# Substitutions in an antibody Fv modelled against a ClpX-type ZB domain-containing protein

The surface covered by this antibody Fv had two parts: a short helical stretch near the target's N-terminus, and a pair of strands with the serine-rich loop that joins them. The target was a ClpX-type ZB domain-containing protein, possibly just one domain of it.

Target sequence: MIKLIKNSELKKTITYQFYGIRCNCCNSTNNVNVLEIRAENSSGGTIIDICDKCLIELKEQIEKLGGDE

Starting Fv: VH: DVQLKQSGSSLVQPSQSLSVTCTVSGFSLTSYFVHWVRQSPGKGLEWLGVIWINGNELYNAAFISRLSITKDNSKSQVFFKMNSLQARDTAIYYCARNPGPDRFLKTMAYWGQGTSVTVSS VL: DIQVTQTPSSLSASLGGKVTITCKTSQDIEKELAWYQHKPGKGPRLLIHYASFLQPGIPSRFSGSGSGRDYSFSISNLEPEDIATYYCLQEYDEYTFGGGTKLEIK

Predicted starting complex, target first:
């Protein structure tokens, strides 16, 4: 399961208390969102801090992969 | 092997303090964090608090005024102190580590042997 | 503060049978709930994490389900080693154990 959580909607729960603070890519503290990748068959996964600017870069990279269809 | 070995007192007078040391091995306190839990005789399990990897603490609101959790990463030790004990604080006290380094694994999986504490009048 | 109501407080069941334990929370906890087994003289044992995921080494006769505010835990094909007290733990905001369910064999 993939979930993207806007900083303004991020709840300070046990899971998210250390996230949404600083972009893992550019180190920005502005509009830092959470990209959650949780396994469908286990309780594990990963959480990535990503600002709005770096989200645009991610979208561009995804579009490069899909261009072969 | 992951181990959590507990020390501390087993008999405490009312209004005195409890101190328990949890000495860990098989992992680093710079990579894993530790909870404290107690089991009361007529009650169930109660979560008391946690000390995170970065050294910040989170306490059960009912205990925050009399509870202190600290650690020394270089000694592989976590220190639990609770003040102003009363008869209702008679319990078995446990330290426990999170299951693994995964970002979602923040519960309790590896437990100490327990420290039995009796508060007598 | 998230309140956790675990029912029943005790169960009596036959070997080979099935039991179900329920935890209800005062708010949506988004599946941030674990199930523990506790036997006298031992530390608690984590059985299920994130409502439904069995921990490594836990038999498949243990199961969990639920979402929102309503969670269930079941043991099928009951064995003598299943005699214990079972607890849910909400881990959404702080940590709160349910009141526990004492399982006995009759």
């Amino acid at each position: 399961m993939i979930k993207l959580i806007k900083n303004s909607e991020l709840k300070k729960t046990i899971t998210y208390q250390f996230y949404g603070i600083r972009c893992n890519c550019c180190n920005s503290t502005n509009n830092v969102n959470v990209l959650e990748i949780r396994a469908e068959n286990s309780s594990g996964g990963t959480i990535i801090d990503i600002c709005d600017k770096c989200l645009i870069e991610l979208k561009e990279q995804i579009e490069k992969l899909g261009g072969d269809e | 092997d992951v181990q959590l070995k507990q020390s501390g007192s087993s008999l405490v007078q009312p209004s005195q303090s409890l101190s328990v040391t949890c000495t860990v091995s098989g992992f680093s306190l710079t990579s894993y964090f530790v909870h404290w839990v107690r089991q009361s005789p007529g009650k169930g399990l109660e979560w008391l608090g946690v000390i995170w990897i970065n050294g910040n603490e989170l306490y059960n609101a009912a205990f925050i005024s009399r509870l202190s959790i600290t650690k020394d990463n270089s000694k592989s030790q976590v220190f639990f102190k609770m003040n102003s004990l009363q008869a209702r604080d008679t319990a078995i006290y446990y330290c426990a580590r999170n299951p693994g380094p995964d970002r979602f694994l923040k519960t309790m999986a590896y437990w100490g042997q327990g420290t039995s504490v009796t508060v007598s009048s | 503060d998230i309140q956790v109501t675990q029912t029943p407080s005790s169960l009596s069941a036959s070997l080979g049978g099935k039991v179900t334990i329920t935890c209800k929370t005062s708010q949506d906890i988004e599946k941030e709930l674990a199930w523990y087994q506790h036997k006298p003289g031992k530390g608690p044992r984590l059985l299920i994490h994130y409502a439904s995921f069995l921990q490594p080494g836990i038999p498949s006769r243990f199961s969990g389900s639920g979402s929102g505010r309503d969670y269930s835990f079941s043991i099928s094909n009951l064995e003598p080693e299943d005699i214990a007290t079972y607890y849910c733990l909400q881990e959404y905001d702080e940590y709160t154990f349910g009141g526990g369910t004492k399982l006995e064999i009759k």

All structures and outcomes here were computed, and none was measured at the bench. Residues are numbered sequentially along each chain, without an antibody numbering scheme.

In the starting model, heavy CDR-H3 lay along target Gly44 to Ile47, while light CDR-L2 covered the loop from Asn41 to Ser43. Heavy Trp52 and light Tyr92 and Tyr95 gathered around target Ile14. Each mutant was made from the current lead, initially this design, and compared with it.

## Heavy R103Q

Heavy Arg103 in CDR-H3 packed against target Tyr19 and hydrogen-bonded to the backbone of Ile47. Given R103Q, the model expected improved binding, and this mutant became the current lead. Glutamine kept both interactions, added a hydrogen bond to Tyr19, and lay against Thr46 and Ile47. The shorter, neutral side chain probably fitted the strand more closely.

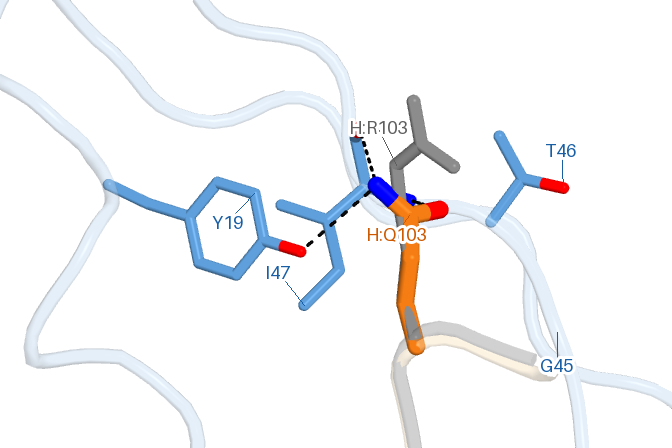
Heavy R103Q beside target Tyr19, Thr46 and Ile47, with the old side chain gray, the new one orange and target residues blue. Here and below, any dashes link polar atoms that lie close in one sampled model; the text follows the consensus of the predictions, so the two can differ.

## Heavy F104L

Heavy Phe104 rested on target Thr15, Glu36, Arg38 and the stretch from Gly44 to Ile47. The F104L mutant was predicted to bind neither better nor worse than the current lead and was not kept. Leucine gave up Thr15 and Thr46, while heavy Leu105 settled onto target Ser43 and Gly44. An aromatic ring seemed dispensable here.

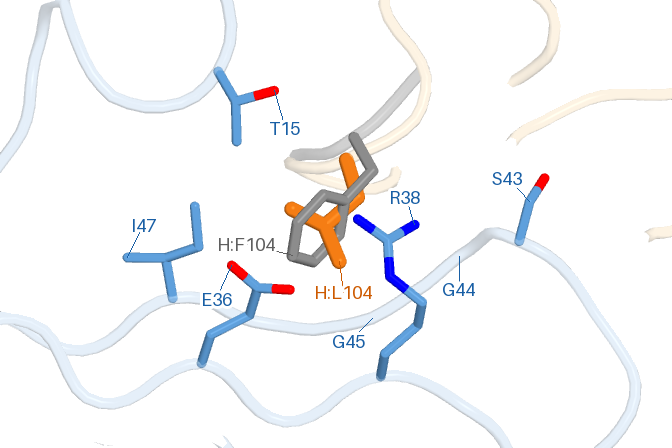
Heavy F104L among target Thr15, Glu36, Arg38 and Ile47.

## Heavy L58Y

Heavy Leu58 in CDR-H2 only grazed target Ile14. The L58Y substitution appeared to impair modelled binding. Tyrosine packed against Ile14, and light Phe53 picked up target Glu40, so the contacts did not explain the decline.

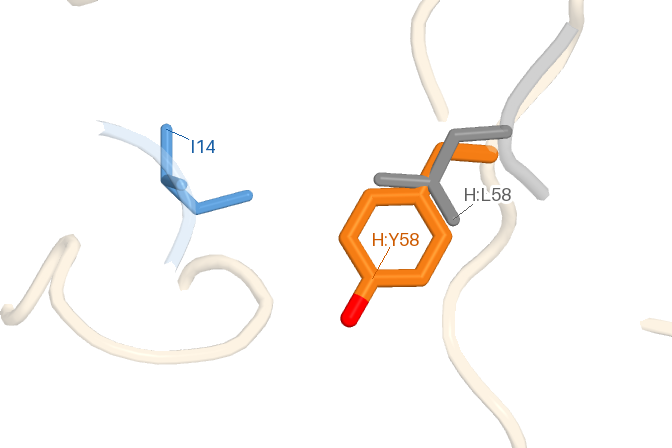
Heavy L58Y next to target Ile14.

## Heavy L58N

The same leucine, at the fringe of target Ile14, was next replaced by asparagine. With L58N, expected binding was essentially unaltered, and the current lead stood. Asparagine hydrogen-bonded to target Gln17, and light Phe53 again reached Glu40. The new bond may only have repaid the cost of displacing water.

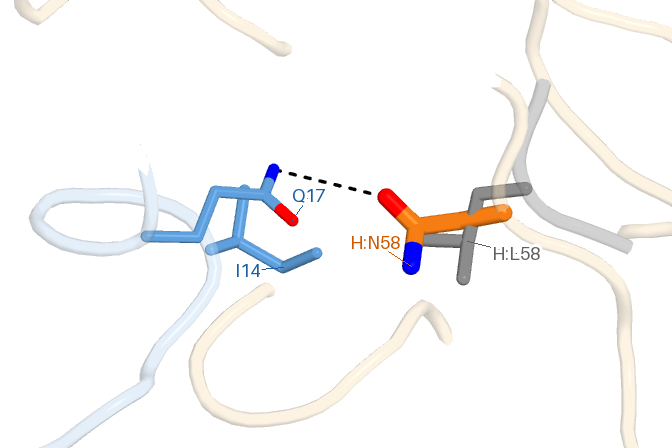
Heavy L58N with target Ile14 and Gln17.

## Heavy F104T

F104T put a small polar residue where heavy Phe104 had spanned target Thr15 and both strands. In the prediction, this mutant looked like a worse binder than the current lead. Threonine retained Arg38, Gly45 and Ile47 and hydrogen-bonded to the Gly45 backbone. Heavy Leu105 and Lys106 gained contacts, while light Glu30 lost its salt bridge to target Lys11. Threonine probably offered too little nonpolar bulk.

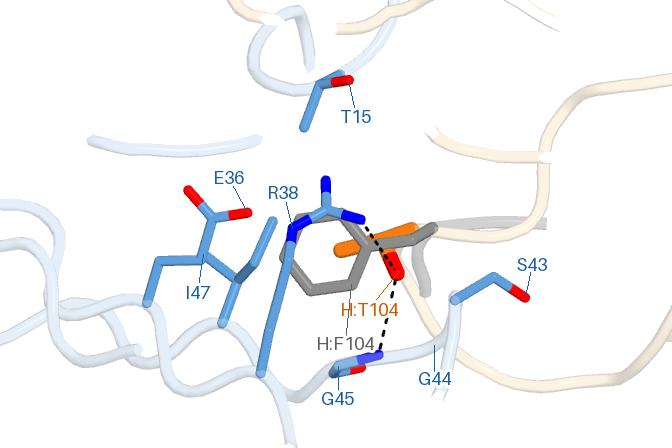
Heavy F104T facing target Arg38, Gly45 and Ile47.

## Heavy W52N with light F53L and E91L

Heavy Trp52 packed against target Ile14, Gln17 and Phe18, light Phe53 covered Asn41 to Ser43, and light Glu91 brushed Ile14. Modelled together, W52N, F53L and E91L appeared to impair binding severely. The Fv could not be placed reliably. Losing aromatic cover on both parts of the site was a plausible cause, though no substitution was isolated.

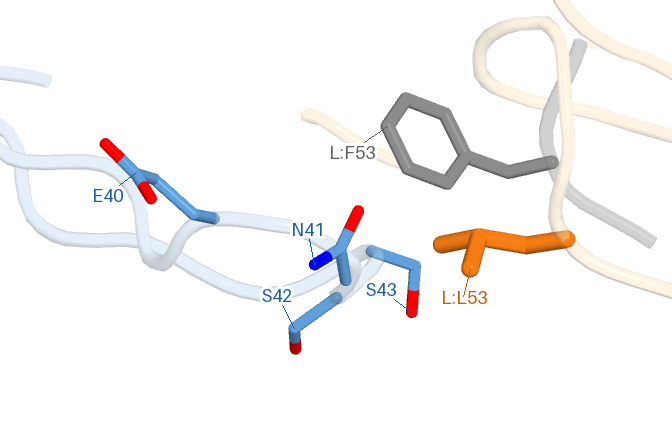
Light F53L beside target Glu40, Asn41, Ser42 and Ser43.

## Heavy L58N, F104L and K106I

This mutant combined L58N, near target Ile14, and F104L, over the strands, with K106I in CDR-H3, where lysine had packed against Ile14. Given all three, the model expected improved binding, and they joined R103Q in the current lead.

Heavy Ile106 stayed on Ile14, Asn58 bonded to Gln17, and Leu104 sat as it had in the single mutant. Heavy Asn56 gained target Phe18, Leu105 gained Ser43, and Gln103 made a backbone-to-backbone hydrogen bond with Gly45. A nonpolar partner should suit Ile14 better than lysine, but K106I was never tested alone, so the gain belonged to the combination.

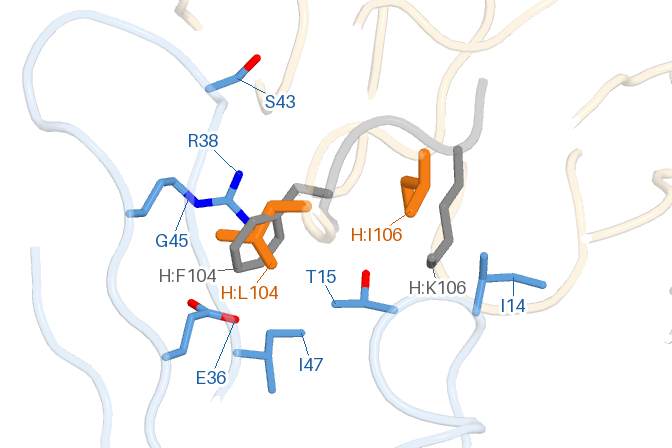
Heavy F104L and K106I with target Ile14, Glu36, Arg38 and Ile47.

## Heavy I106L

Heavy Ile106, lying against target Ile14, was exchanged for its isomer. The I106L mutant looked no better or worse in predicted binding, and isoleucine stayed. Leucine touched both Ile14 and Thr15, suggesting that the exact branching mattered little.

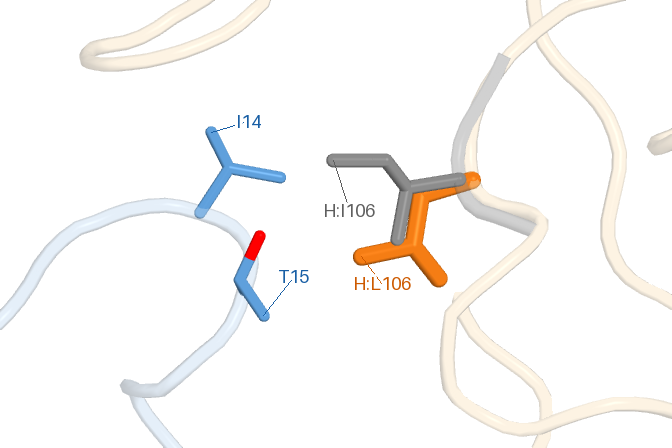
Heavy I106L against target Ile14 and Thr15.

## Heavy N58L and I106V with light Y50R

Heavy Asn58 bonded to target Gln17, heavy Ile106 touched Ile14, and light Tyr50 lay against Arg38. The combination of N58L, I106V and Y50R appeared to impair modelled binding. Leu58 lost the Gln17 bond, while Val106 kept Ile14. Light Arg50 hydrogen-bonded to target Thr15 and the Ser43 backbone but brought positive charge close to Arg38. Heavy Gln103 lost its Gly45 bond, and Leu105 left Ser43. Repulsion may have contributed, although the three effects could not be separated.

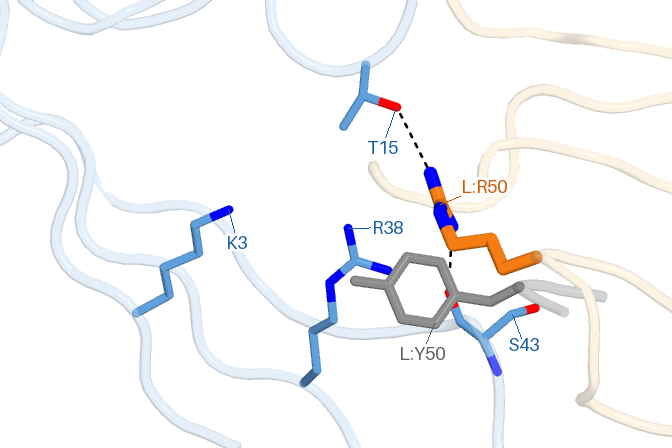
Light Y50R near target Thr15, Arg38 and Ser43.

## Heavy N56I and L104D with light Y95V

Heavy Asn56 touched target Phe18, heavy Leu104 covered the strands, and light Tyr95 packed against Ile14. Given N56I, L104D and Y95V, the model expected greatly diminished binding. No dependable pose emerged. Burying aspartate near target Glu36 could have been costly, but so could thinning the cover on Ile14.

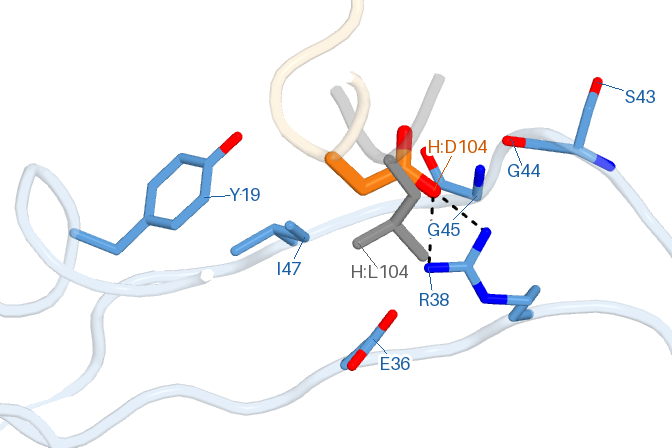
Heavy L104D with target Glu36, Arg38, Gly45 and Ile47.

## Light Y50A

Y50A removed the ring that light Tyr50 laid against target Arg38. This mutant was predicted to be a far worse binder than the current lead. Alanine scarcely reached Ser43, and heavy Gln103 lost its contacts with target Gly45 and Thr46 and its packing on Ile47. Tyrosine, whose face suits an arginine partner, may also have helped seat CDR-H3.

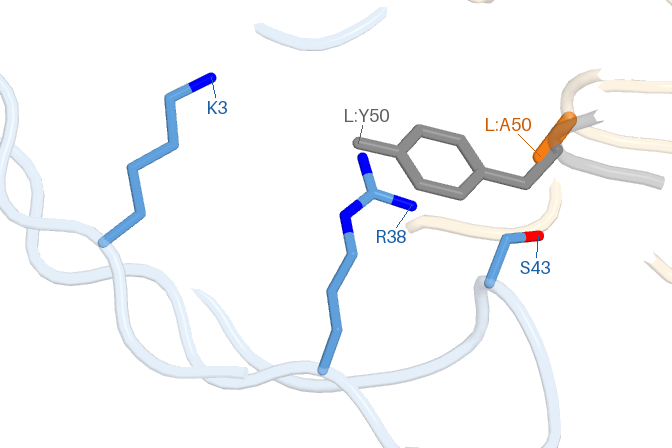
Light Y50A near target Arg38 and Ser43.

## Light Y92I

Light Tyr92 in CDR-L3 packed against target Thr13 and made a backbone-to-backbone hydrogen bond with Ile14. Y92I appeared to leave modelled binding unaffected and was not adopted. Isoleucine preserved both interactions, so the ring apparently added little.

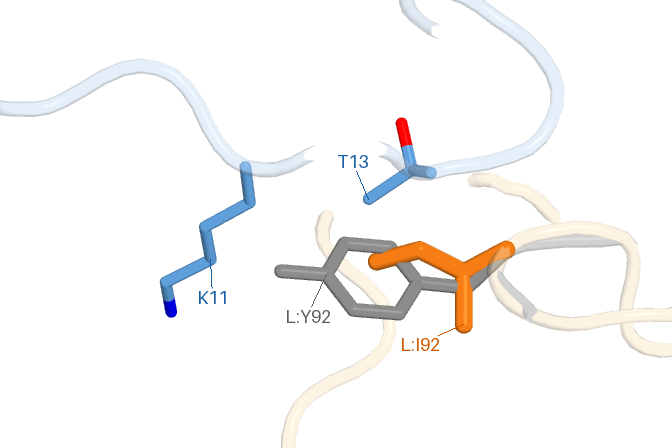
Light Y92I beside target Lys11 and Thr13.

## Light Y92L

The same tyrosine, on target Thr13 and bonded to Ile14, then became leucine. With Y92L, expected binding was about the same, and tyrosine remained. Both contacts survived again, as one might expect when the hydrogen bond comes from the main chain.

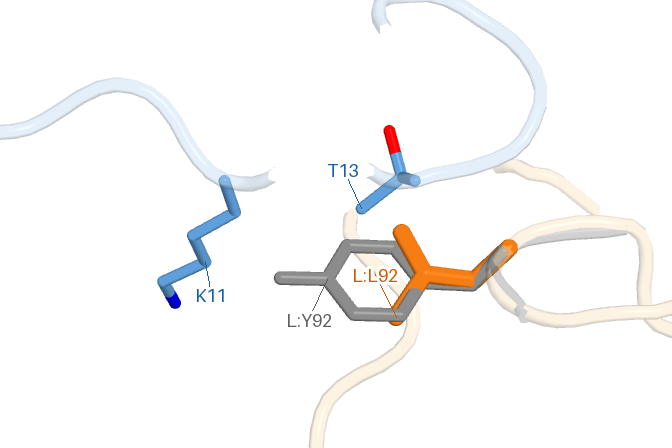
Light Y92L beside target Lys11 and Thr13.

## Heavy T107S

Heavy Thr107 in CDR-H3 had no persistent contact with the target. The T107S mutant looked like a far worse binder in the prediction. Serine made no steady contact either, yet heavy Gln103 lost its Gly45 bond and its packing on Thr46. New contacts, heavy Asp102 with target Gly45 and light Glu30 with Lys3, did not compensate. Threonine's methyl group may have braced the loop.

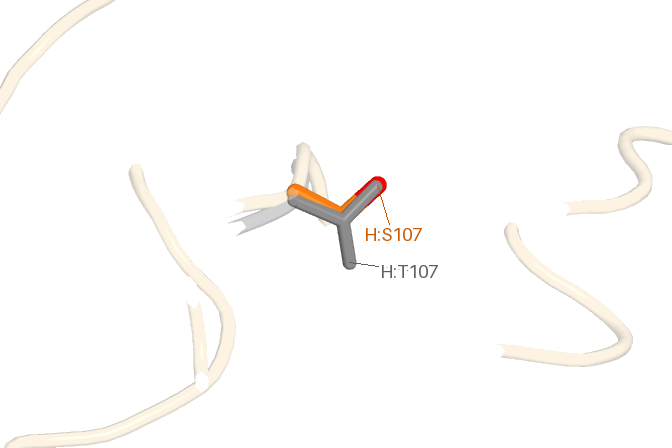
Heavy T107S, with no target residue close enough to be drawn.

## Heavy N54E and N58F with light F53L

Heavy Asn54 skimmed target Phe18, heavy Asn58 bonded to Gln17, and light Phe53 covered Asn41 to Ser43. Together, N54E, N58F and F53L appeared to impair predicted binding severely. The model found no convincing placement. An aromatic at heavy 58 had fared poorly before, and F53L had featured in another large loss, but neither could be singled out.

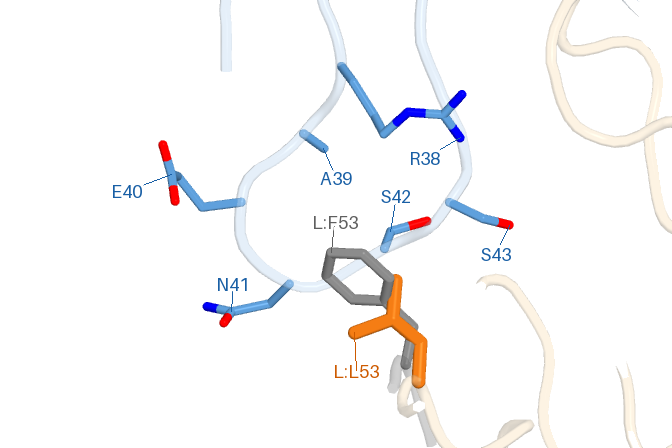
Light F53L along the target segment from Arg38 to Ser43.

## Heavy L104K

Heavy Leu104 packed against target Glu36, Arg38, Gly44, Gly45 and Ile47. Given L104K, the model expected sharply diminished binding. Lysine retained only Ile47 and formed no salt bridge with Glu36. Despite its charged residues, this patch seemed to favor a nonpolar occupant, consistent with the phenylalanine, leucine and threonine results.

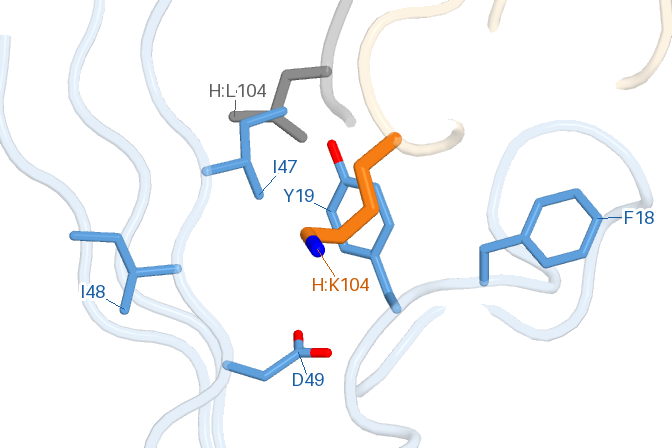
Heavy L104K, with the old binder laid onto the new pose, near target Phe18, Tyr19, Ile47, Ile48 and Asp49.

## Heavy N56Y

Heavy Asn56 in CDR-H2 rested against target Phe18. The N56Y mutant was predicted to bind about as well as the current lead and was not kept. Tyrosine also packed on Phe18 but found no further partner, suggesting a tolerant edge position.

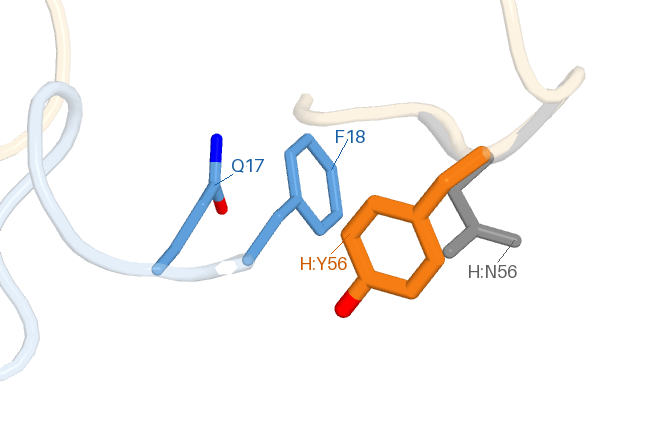
Heavy N56Y beside target Gln17 and Phe18.

## The final design

The best design carried heavy L58N, R103Q, F104L and K106I, with the light chain unchanged. It was predicted to bind far better than the start, although confidence in the modelled interface was only moderate.

Final Fv: VH: DVQLKQSGSSLVQPSQSLSVTCTVSGFSLTSYFVHWVRQSPGKGLEWLGVIWINGNENYNAAFISRLSITKDNSKSQVFFKMNSLQARDTAIYYCARNPGPDQLLITMAYWGQGTSVTVSS VL: DIQVTQTPSSLSASLGGKVTITCKTSQDIEKELAWYQHKPGKGPRLLIHYASFLQPGIPSRFSGSGSGRDYSFSISNLEPEDIATYYCLQEYDEYTFGGGTKLEIK

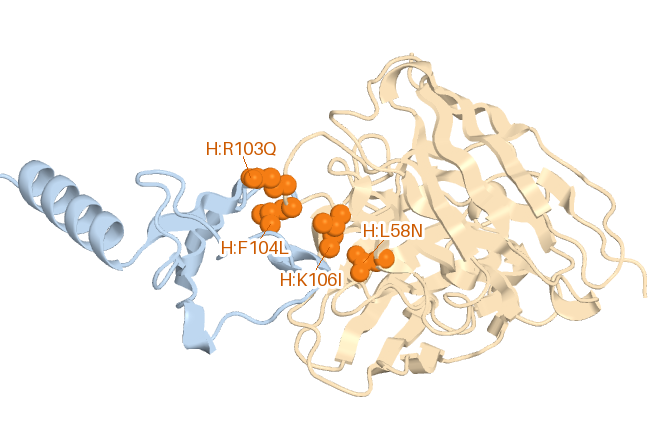
The final complex, with the target pale blue, the binder pale orange and the side chains that differ from the start as orange spheres.

## What this target wants from a binder

The predictions favored a CDR-H3 fitted closely to target Gly44 to Ile47. That meant glutamine at heavy 103, bonding to Tyr19 and the strand backbone, and leucine or phenylalanine at heavy 104, with threonine retained at heavy 107 as probable support. They also favored light Tyr50 against target Arg38.

Around target Ile14, isoleucine and leucine served equally at heavy 106. Heavy Trp52 and light Phe53 and Tyr95 seemed worth keeping, though they were changed only in combinations. Light 92 accepted aliphatic replacements, heavy 56 accepted tyrosine, and heavy 58 took leucine or asparagine.

The predictions argued against charged or small polar residues at heavy 104, aromatics at heavy 58, serine at heavy 107, and alanine or possibly arginine at light 50.